Side-chain swaps in a minibinder directed at a hydrogenase maturation protease

The target was a hydrogenase maturation protease from Cellvibrionales. Its site combined hydrophobic and polar helical surfaces with neighbouring loops. All structures and binding outcomes described here were computed, and none was measured.

Target sequence: MHFVRDTLPQTEYRKRRRAIVKIIALGNRNAGDDGAAIAAAEQLAFDTTPAPEIIFAGRPGTGLLDLLEGNEPVILLDVVQGSGKPGTITILPLSELTQRLAPTAQTSSHGFGPTEVLSLAKALGRTLPEGYFVGIEGEEFQASNAFSTALQQAFLRYVNTIQQMFSRLR

Starting binder, 77 residues: DDDDDLSPEEREKKRNKFYFDFFSLRRKLRREGKLSDREERLYEVLKKYGDELAPPGDEEMTDEEWKKLVKEVEAVQ

Co-folded model of the target and the binder:
């Protein structure tokens, strides 16, 4: 049993005490692939002891700015379109999100998302927290709680990627 | 008839699907408190190998374990 929480090694023991990392999961559980970040965050909550601080934020619009307040490192999870092939995972520092994706409006599956919000934060003079955006390219967004084949195939890598970023920050 | 001789790519695709199914069923069970009879049978099969489906990096299933998992999943479906 290599993932049994009751027998975890010193790494988990030490890292839990270093930093509280806030995970913000965006998306809509009922809109096909738009639920992938939500599902990945749920998986992390089930697999991590103690459970990380996770905010299931839905599609908060500018309310995301309030969630980014504070000194805690942040991992921001979202489903994107137009950034690559379905199932492609994108990792960006939060500080680079507006810079890297500013030429396109498609950093979120709904067209208004973290890029627009972080651009607003910069315009308002707000300091962004340390942390990462971890996105996954979606394909199917119909009213459904089922994922496309591409997302099903990429889900393990997505969860593992988020775990790696979480371990890096804490 | 040796349907266990999958290419590395085909094996990876099946592993990704088994991983997705196992964790989807586990999340459903925790969220709703129940699974259908077929879902429960599939979940119990996948649960035997759950940690190997999502290893911490070093440990992977043996070919023998893999063949057993594939056969058991097929028997449910």
């Amino acid at each position: 049993m290599h993932f049994v929480r009751d027998t975890l090694p010193q790494t988990e023991y030490r890292k839990r005490r270093r930093a509280i990392v806030k995970i913000i999961a965006l998306g809509n559980r009922n809109a096909g692939d738009d639920g992938a970040a939500i599902a990945a965050a749920e998986q992390l909550a089930f697999d991590t002891t103690p459970a990380p601080e996770i905010i299931f934020a839905g599609r908060p619009g500018t309310g995301l700015l309030d969630l980014l307040e504070g000194n805690e490192p942040v991992i921001l999870l979202d489903v994107v379109q137009g950034s690559g092939k379905p199932g492609t995972i994108t990792i960006l520092p939060l500080s680079e999100l507006t810079q890297r994706l500013a030429p396109t409006a498609q950093t979120s599956s709904h067209g208004f998302g973290p890029t627009e919000v972080l651009s607003l934060a910069k315009a308002l003079g707000r300091t962004l927290p340390e942390g990462y955006f971890v996105g996954i390219e979606g394909e199917e967004f119909q009213a459904s709680n089922a994922f496309s084949t591409a997302l099903q195939q990429a889900f393990l890598r997505y969860v593992n990627t988020i775990q790696q970023m979480f371990s890096r920050l804490r | 008839d040796d349907d266990d001789d999958l290419s590395p790519e085909e094996r990876e695709k099946k592993r990704n699907k088994f991983y997705f199914d196992f964790f989807s069923l586990r999340r459903k069970l925790r969220r709703e408190g129940k699974l259908s009879d077929r879902e429960e049978r599939l979940y119990e099969v996948l649960k035997k190998y759950g940690d190997e489906l999502a290893p911490p990096g070093d440990e992977e299933m043996t070919d023998e374990e893999w063949k057993k998992l594939v056969k058991e999943v097929e028997a449910v479906q």

The binder initially used its first helix to contact target residues Glu42, Gln43, Phe46, Phe147, Gln152, Gln153, Phe155 and Leu156. Each variant was compared with the parent sequence, the leading design at that point. All swaps were in the binder.

1. Threonine in place of Arg31, glutamate in place of Asp51 and proline in place of Glu59 left predicted binding about the same. Thr31 removed a positive charge near target Arg29 but formed no lasting contact, and the other two positions stayed off the interface. The parent sequence was retained.

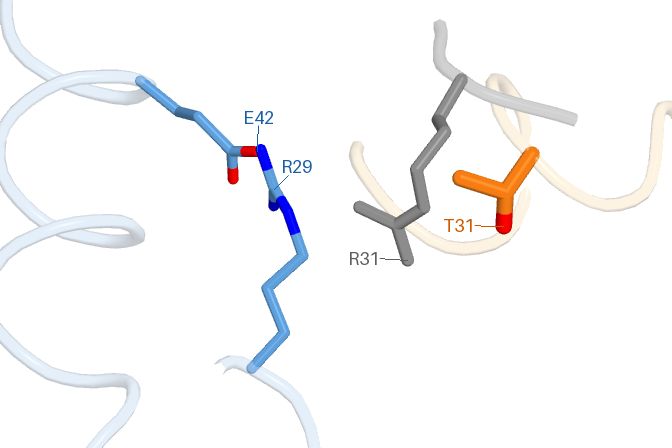
Threonine in place of binder Arg31, with target Arg29 and Glu42; close-ups show old side chains in gray, new ones in orange and target residues in blue. The close-ups each come from a single predicted structure, whose polar contacts are dashed; the text follows the consensus of the predictions, so the two can differ.

2. With glutamate in place of Tyr19 and lysine in place of Arg26, predicted binding was stronger. Glu19 kept the tyrosine's contact with target Leu156 but lost Phe155, while Lys26 made no stable contact. The binder shifted, and its Arg31 formed a salt bridge with target Glu42, which may have outweighed the lost packing. This became the parent sequence.

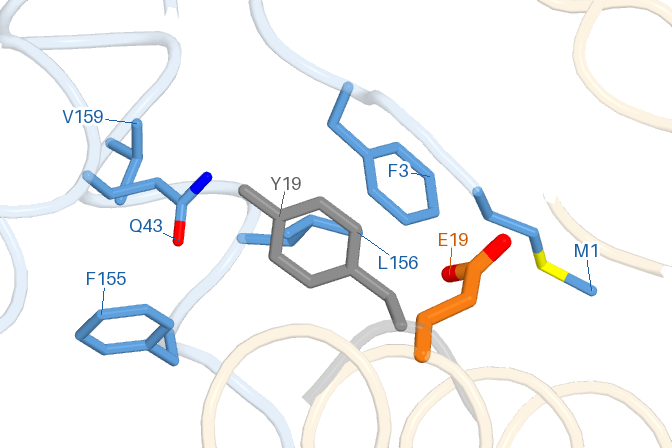
Glutamate in place of binder Tyr19, with target Gln43, Phe155, Leu156 and Val159.

3. Alanine in place of Asn16, together with serine in place of Pro55, was predicted to impair binding. The variant could not be placed reliably on the target. Asn16 had hydrogen-bonded to target Gln153, which a methyl side chain cannot do, making it a likelier cause than the loop swap outside the interface. Neither was kept.

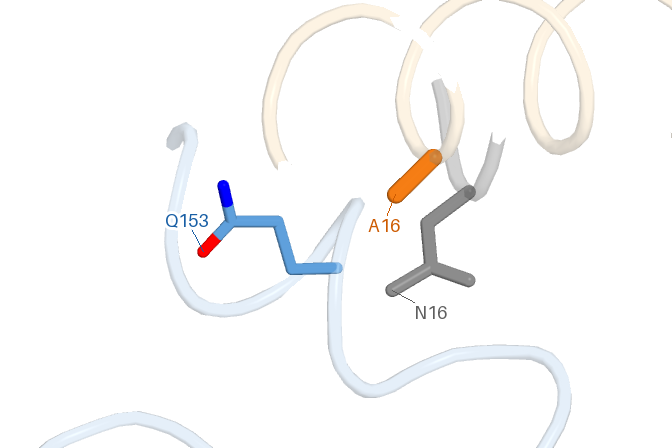
Alanine in place of binder Asn16, with target Gln153.

4. Predicted binding was weaker with glutamine in place of Lys17 and tyrosine in place of Arg31. Gln17 gained a hydrogen bond to target Gln152, and Tyr31 traded the salt bridge for hydrogen bonds to target Arg29 and Glu42. However, the binder moved, and its Arg27 lost target Gln43 and Phe155. These mixed changes offered no clear explanation, and the parent sequence stood.

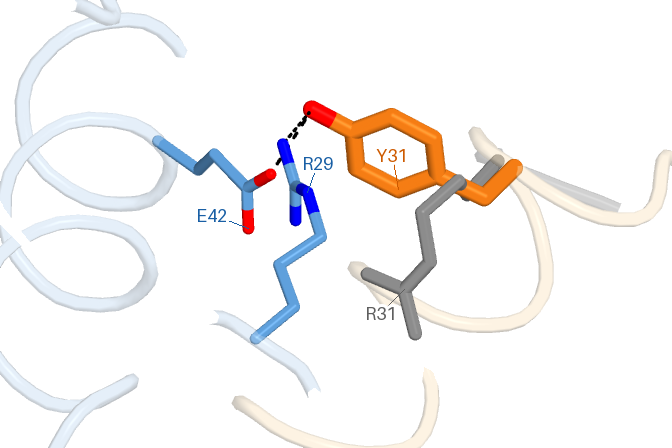
Tyrosine in place of binder Arg31, with target Arg29 and Glu42.

5. Tyrosine in place of Phe23, histidine in place of Arg27 and serine in place of Gly57 made predicted binding much weaker. No dependable binding arrangement emerged, and the variant was dropped. Phe23 had rested against target Gln43 and Leu156, where an added hydroxyl may have fitted poorly. Histidine, shorter and mostly uncharged, probably could not reproduce Arg27's salt bridge to target Glu42.

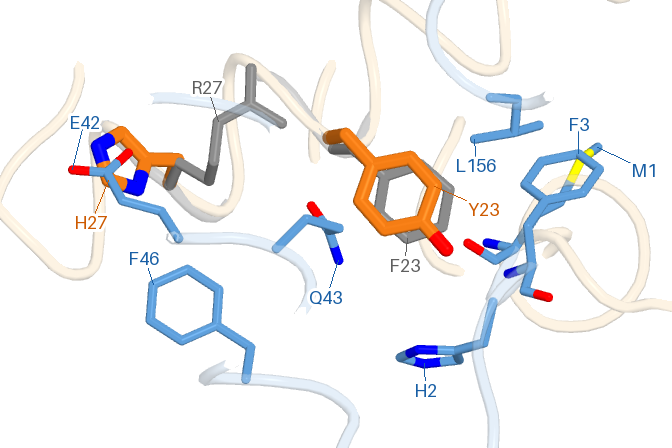
Tyrosine and histidine in place of binder Phe23 and Arg27, overlaid on the parent's pose, with target Glu42, Gln43, Phe46 and Leu156.

6. Phenylalanine in place of both Glu19 and Arg30 was predicted to impair binding. Phe19 reached target Phe155 as well as Leu156, and Phe30 lay against target Phe46, as the arginine had. In the shifted complex, binder Lys26 paired with target Asp47, while binder Arg27 lost Gln43 and Phe155. The contacts did not identify a cause, and the variant was discarded.

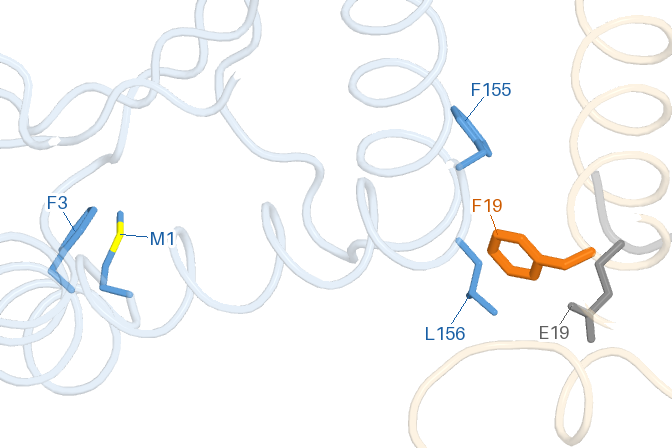
Phenylalanine in place of binder Glu19, with target Phe155 and Leu156.

7. Predicted binding was far weaker with glutamine in place of Phe20, threonine in place of Asp51 and tyrosine in place of Ala54. The binder's position became uncertain. Only Phe20 had been in steady contact, nestled among target Phe147, Gln152 and Phe155, and a polar amide probably suited these aromatic neighbours poorly. The parent sequence was unchanged.

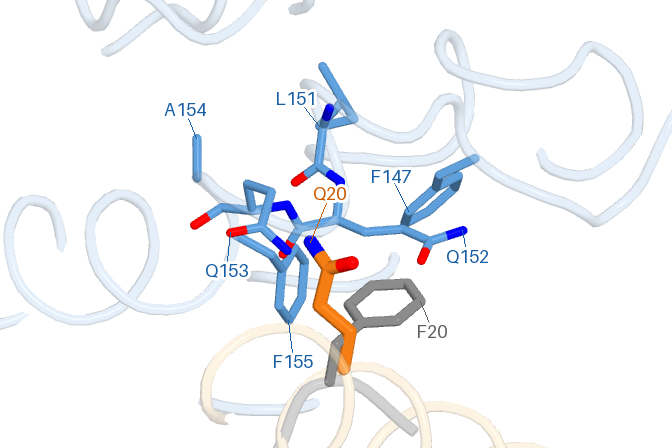
Glutamine in place of binder Phe20, overlaid on the parent's pose, with target Phe147, Gln152 and Phe155.

8. Serine in place of Asp1, phenylalanine in place of Glu19 and tyrosine in place of Arg31 gave much stronger predicted binding. Ser1 stayed off the interface. Phe19 extended from target Leu156 to Gln43, Phe155 and Val159, and Tyr31 lay against and hydrogen-bonded to target Glu42. As the binder shifted, its Phe23 gained target Ala39, Glu42 and Phe46, although Arg27 again lost Gln43 and Phe155. Phe19 and Tyr31 had each appeared in a variant predicted to be weaker, so the broader packing probably depended on the combination. This became the parent sequence.

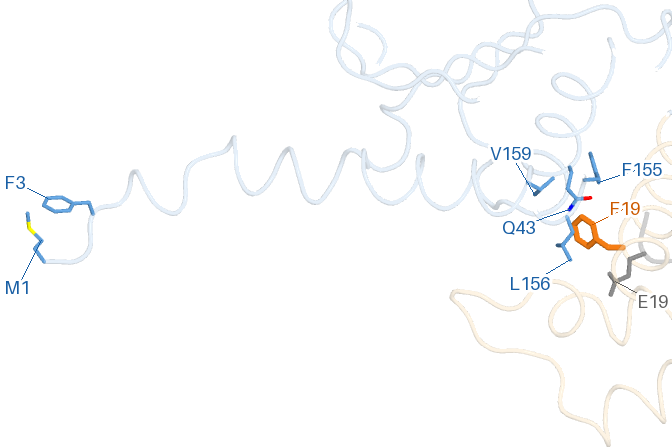
Phenylalanine in place of binder Glu19, with target Gln43, Phe155, Leu156 and Val159.

9. Alanine in place of Asn16 and arginine in place of Tyr31 were predicted to impair binding severely. No reliable complex was obtained, and both were rejected. Alanine again removed the side chain that hydrogen-bonded to target Gln153, while arginine displaced the ring on target Glu42 and restored a positive charge that had earlier sat near target Arg29.

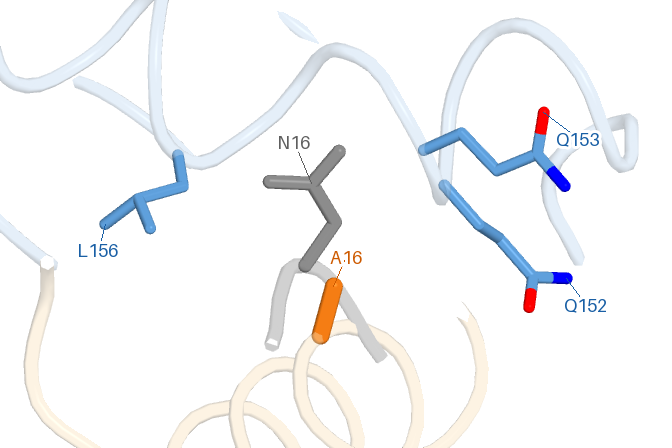
Alanine in place of binder Asn16, with target Gln152, Gln153 and Leu156.

10. With tyrosine in place of both Phe19 and Phe23, and threonine in place of Arg27, predicted binding was much weaker. The modelled placement was unreliable. Both rings had been extensively packed, so hydroxyls may have been hard to accommodate, and threonine could not form a salt bridge to target Glu42. None was carried forward.

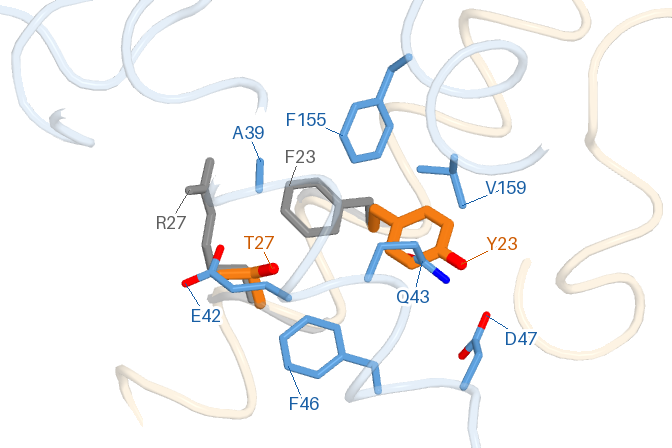
Tyrosine and threonine in place of binder Phe23 and Arg27, overlaid on the parent's pose, with target Ala39, Glu42, Gln43, Phe46 and Phe155.

11. Leucine in place of Asn16, lysine in place of Arg30 and phenylalanine in place of Tyr49 greatly weakened predicted binding. The variant had no well-defined position and was set aside. Leucine resembles asparagine in size but lacks the amide that bonded to target Gln153. Arg30's contact with target Phe46 may also have suffered; Tyr49 lay outside the interface.

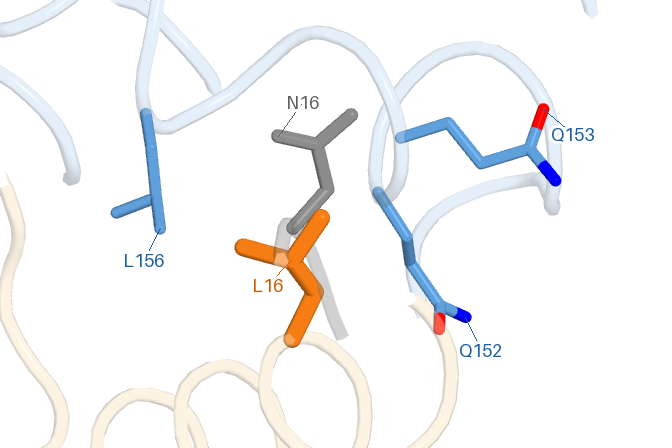
Leucine in place of binder Asn16, with target Gln152, Gln153 and Leu156.

12. Arginine in place of Lys13 and histidine in place of Arg27 were predicted to impair binding sharply. No convincing complex resulted, and the parent sequence stood. Lys13 had touched target Gln153 and bonded to it through the backbone, which arginine could in principle preserve. Losing Arg27's salt bridge to target Glu42 and its contact with Phe46 seemed the likelier cause.

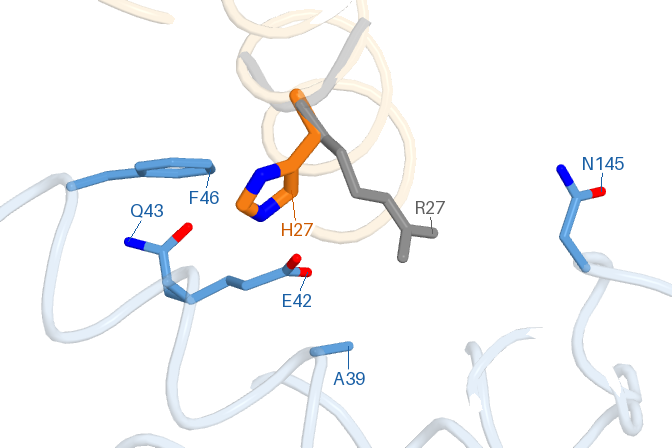
Histidine in place of binder Arg27, overlaid on the parent's pose, with target Glu42, Gln43 and Phe46.

13. Predicted binding was far weaker with methionine in place of Lys17, isoleucine in place of Phe20 and serine in place of Phe23. The binding mode was unresolved, and the swaps were dropped. Lys17 had only grazed the target, but the two rings had spanned the surface from target Phe46 to Phe147, which smaller side chains probably left poorly covered.

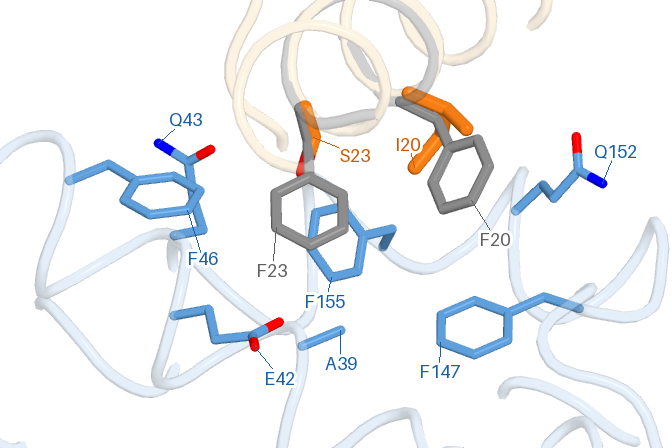
Isoleucine and serine in place of binder Phe20 and Phe23, overlaid on the parent's pose, with target Ala39, Phe46, Phe147 and Phe155.

14. Tryptophan in place of Phe19, serine in place of Arg27 and leucine in place of Ala54 also made predicted binding much weaker. The binder could not be positioned with confidence. The larger residues at 19 and 54 may have crowded target Leu156, and serine removed the charge partnering target Glu42. The parent sequence was retained.

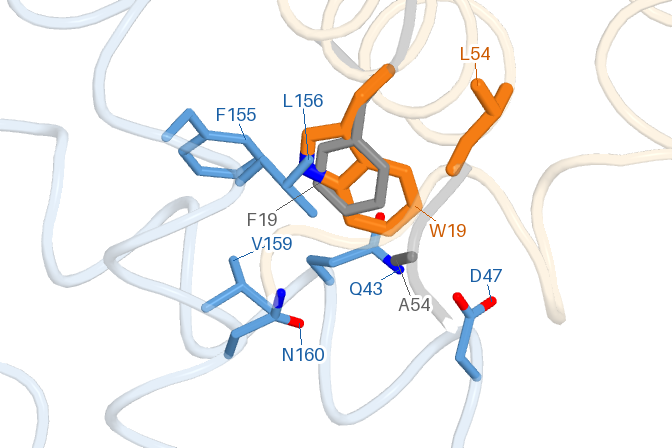
Tryptophan and leucine in place of binder Phe19 and Ala54, overlaid on the parent's pose, with target Phe155, Leu156 and Val159.

15. Tyrosine in place of Phe19, phenylalanine in place of Lys26 and methionine in place of Leu53 were predicted to impair binding greatly. The modelled complex was doubtful, and the variant was discarded. Phenylalanine could not replace Lys26's hydrogen bond to target Gln43 or salt bridge to Asp47. The hydroxyl at 19 may have contributed, whereas Leu53 had only brushed target Leu156.

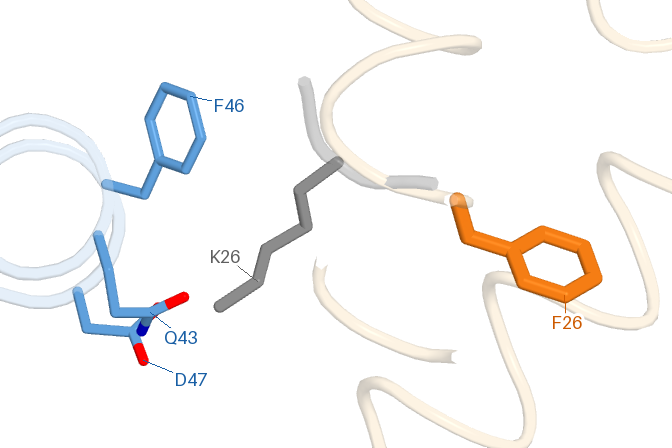
Phenylalanine in place of binder Lys26, overlaid on the parent's pose, with target Gln43, Phe46 and Asp47.

16. With glutamine in place of Lys17 and leucine in place of Phe22, predicted binding was stronger. Gln17 turned a glancing contact into a hydrogen bond with target Gln152, and binder Tyr31 gained one with target Arg29. Position 22 remained off the interface. The added bonds plausibly helped, although similar ones had not sufficed in variant 4, which lacked Phe19. Both swaps were kept.

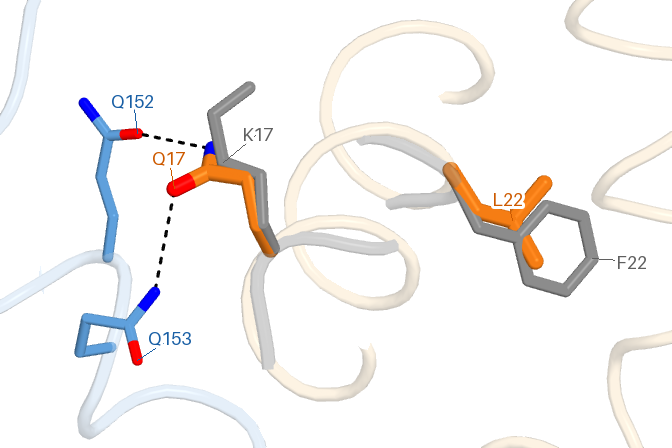
Glutamine and leucine in place of binder Lys17 and Phe22, with target Gln152 and Gln153.

Variant 16 was the best design overall, with a confidently modelled interface and much stronger predicted binding than the start. It had acquired Ser1, Gln17, Phe19, Leu22, Lys26 and Tyr31.

Final binder: SDDDDLSPEEREKKRNQFFFDLFSLKRKLRYEGKLSDREERLYEVLKKYGDELAPPGDEEMTDEEWKKLVKEVEAVQ

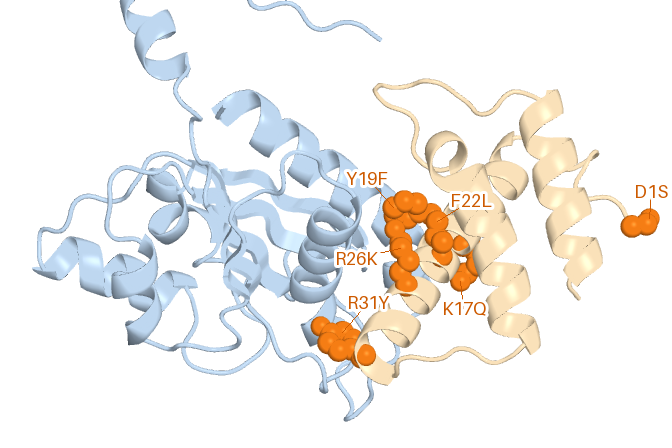
The final complex, with the target pale blue, the binder pale orange and side chains differing from the start as orange spheres.

The predictions favored a first helix with an aromatic centre and polar ends, although no swap was tested alone. At the centre, binder Phe20 lay against target Phe147 and Phe155, and Phe23 against Ala39, Phe46 and Phe155. Phe19 covered target Phe155 and Leu156, but was favored only alongside Ser1 and Tyr31. At one end, the amides of binder Asn16 and Gln17 bonded to target Gln153 and Gln152, supported by the Lys13 backbone. At the other, positively charged binder Lys26 and Arg27 paired with target Asp47 and Glu42, while Tyr31 bridged Arg29 and Glu42. The predictions argued against nonpolar residues at 16, shorter uncharged ones at 27, any tested replacement at 20 or 23 and, once the aromatic centre was assembled, larger rings at 19 or loss of the charge at 26.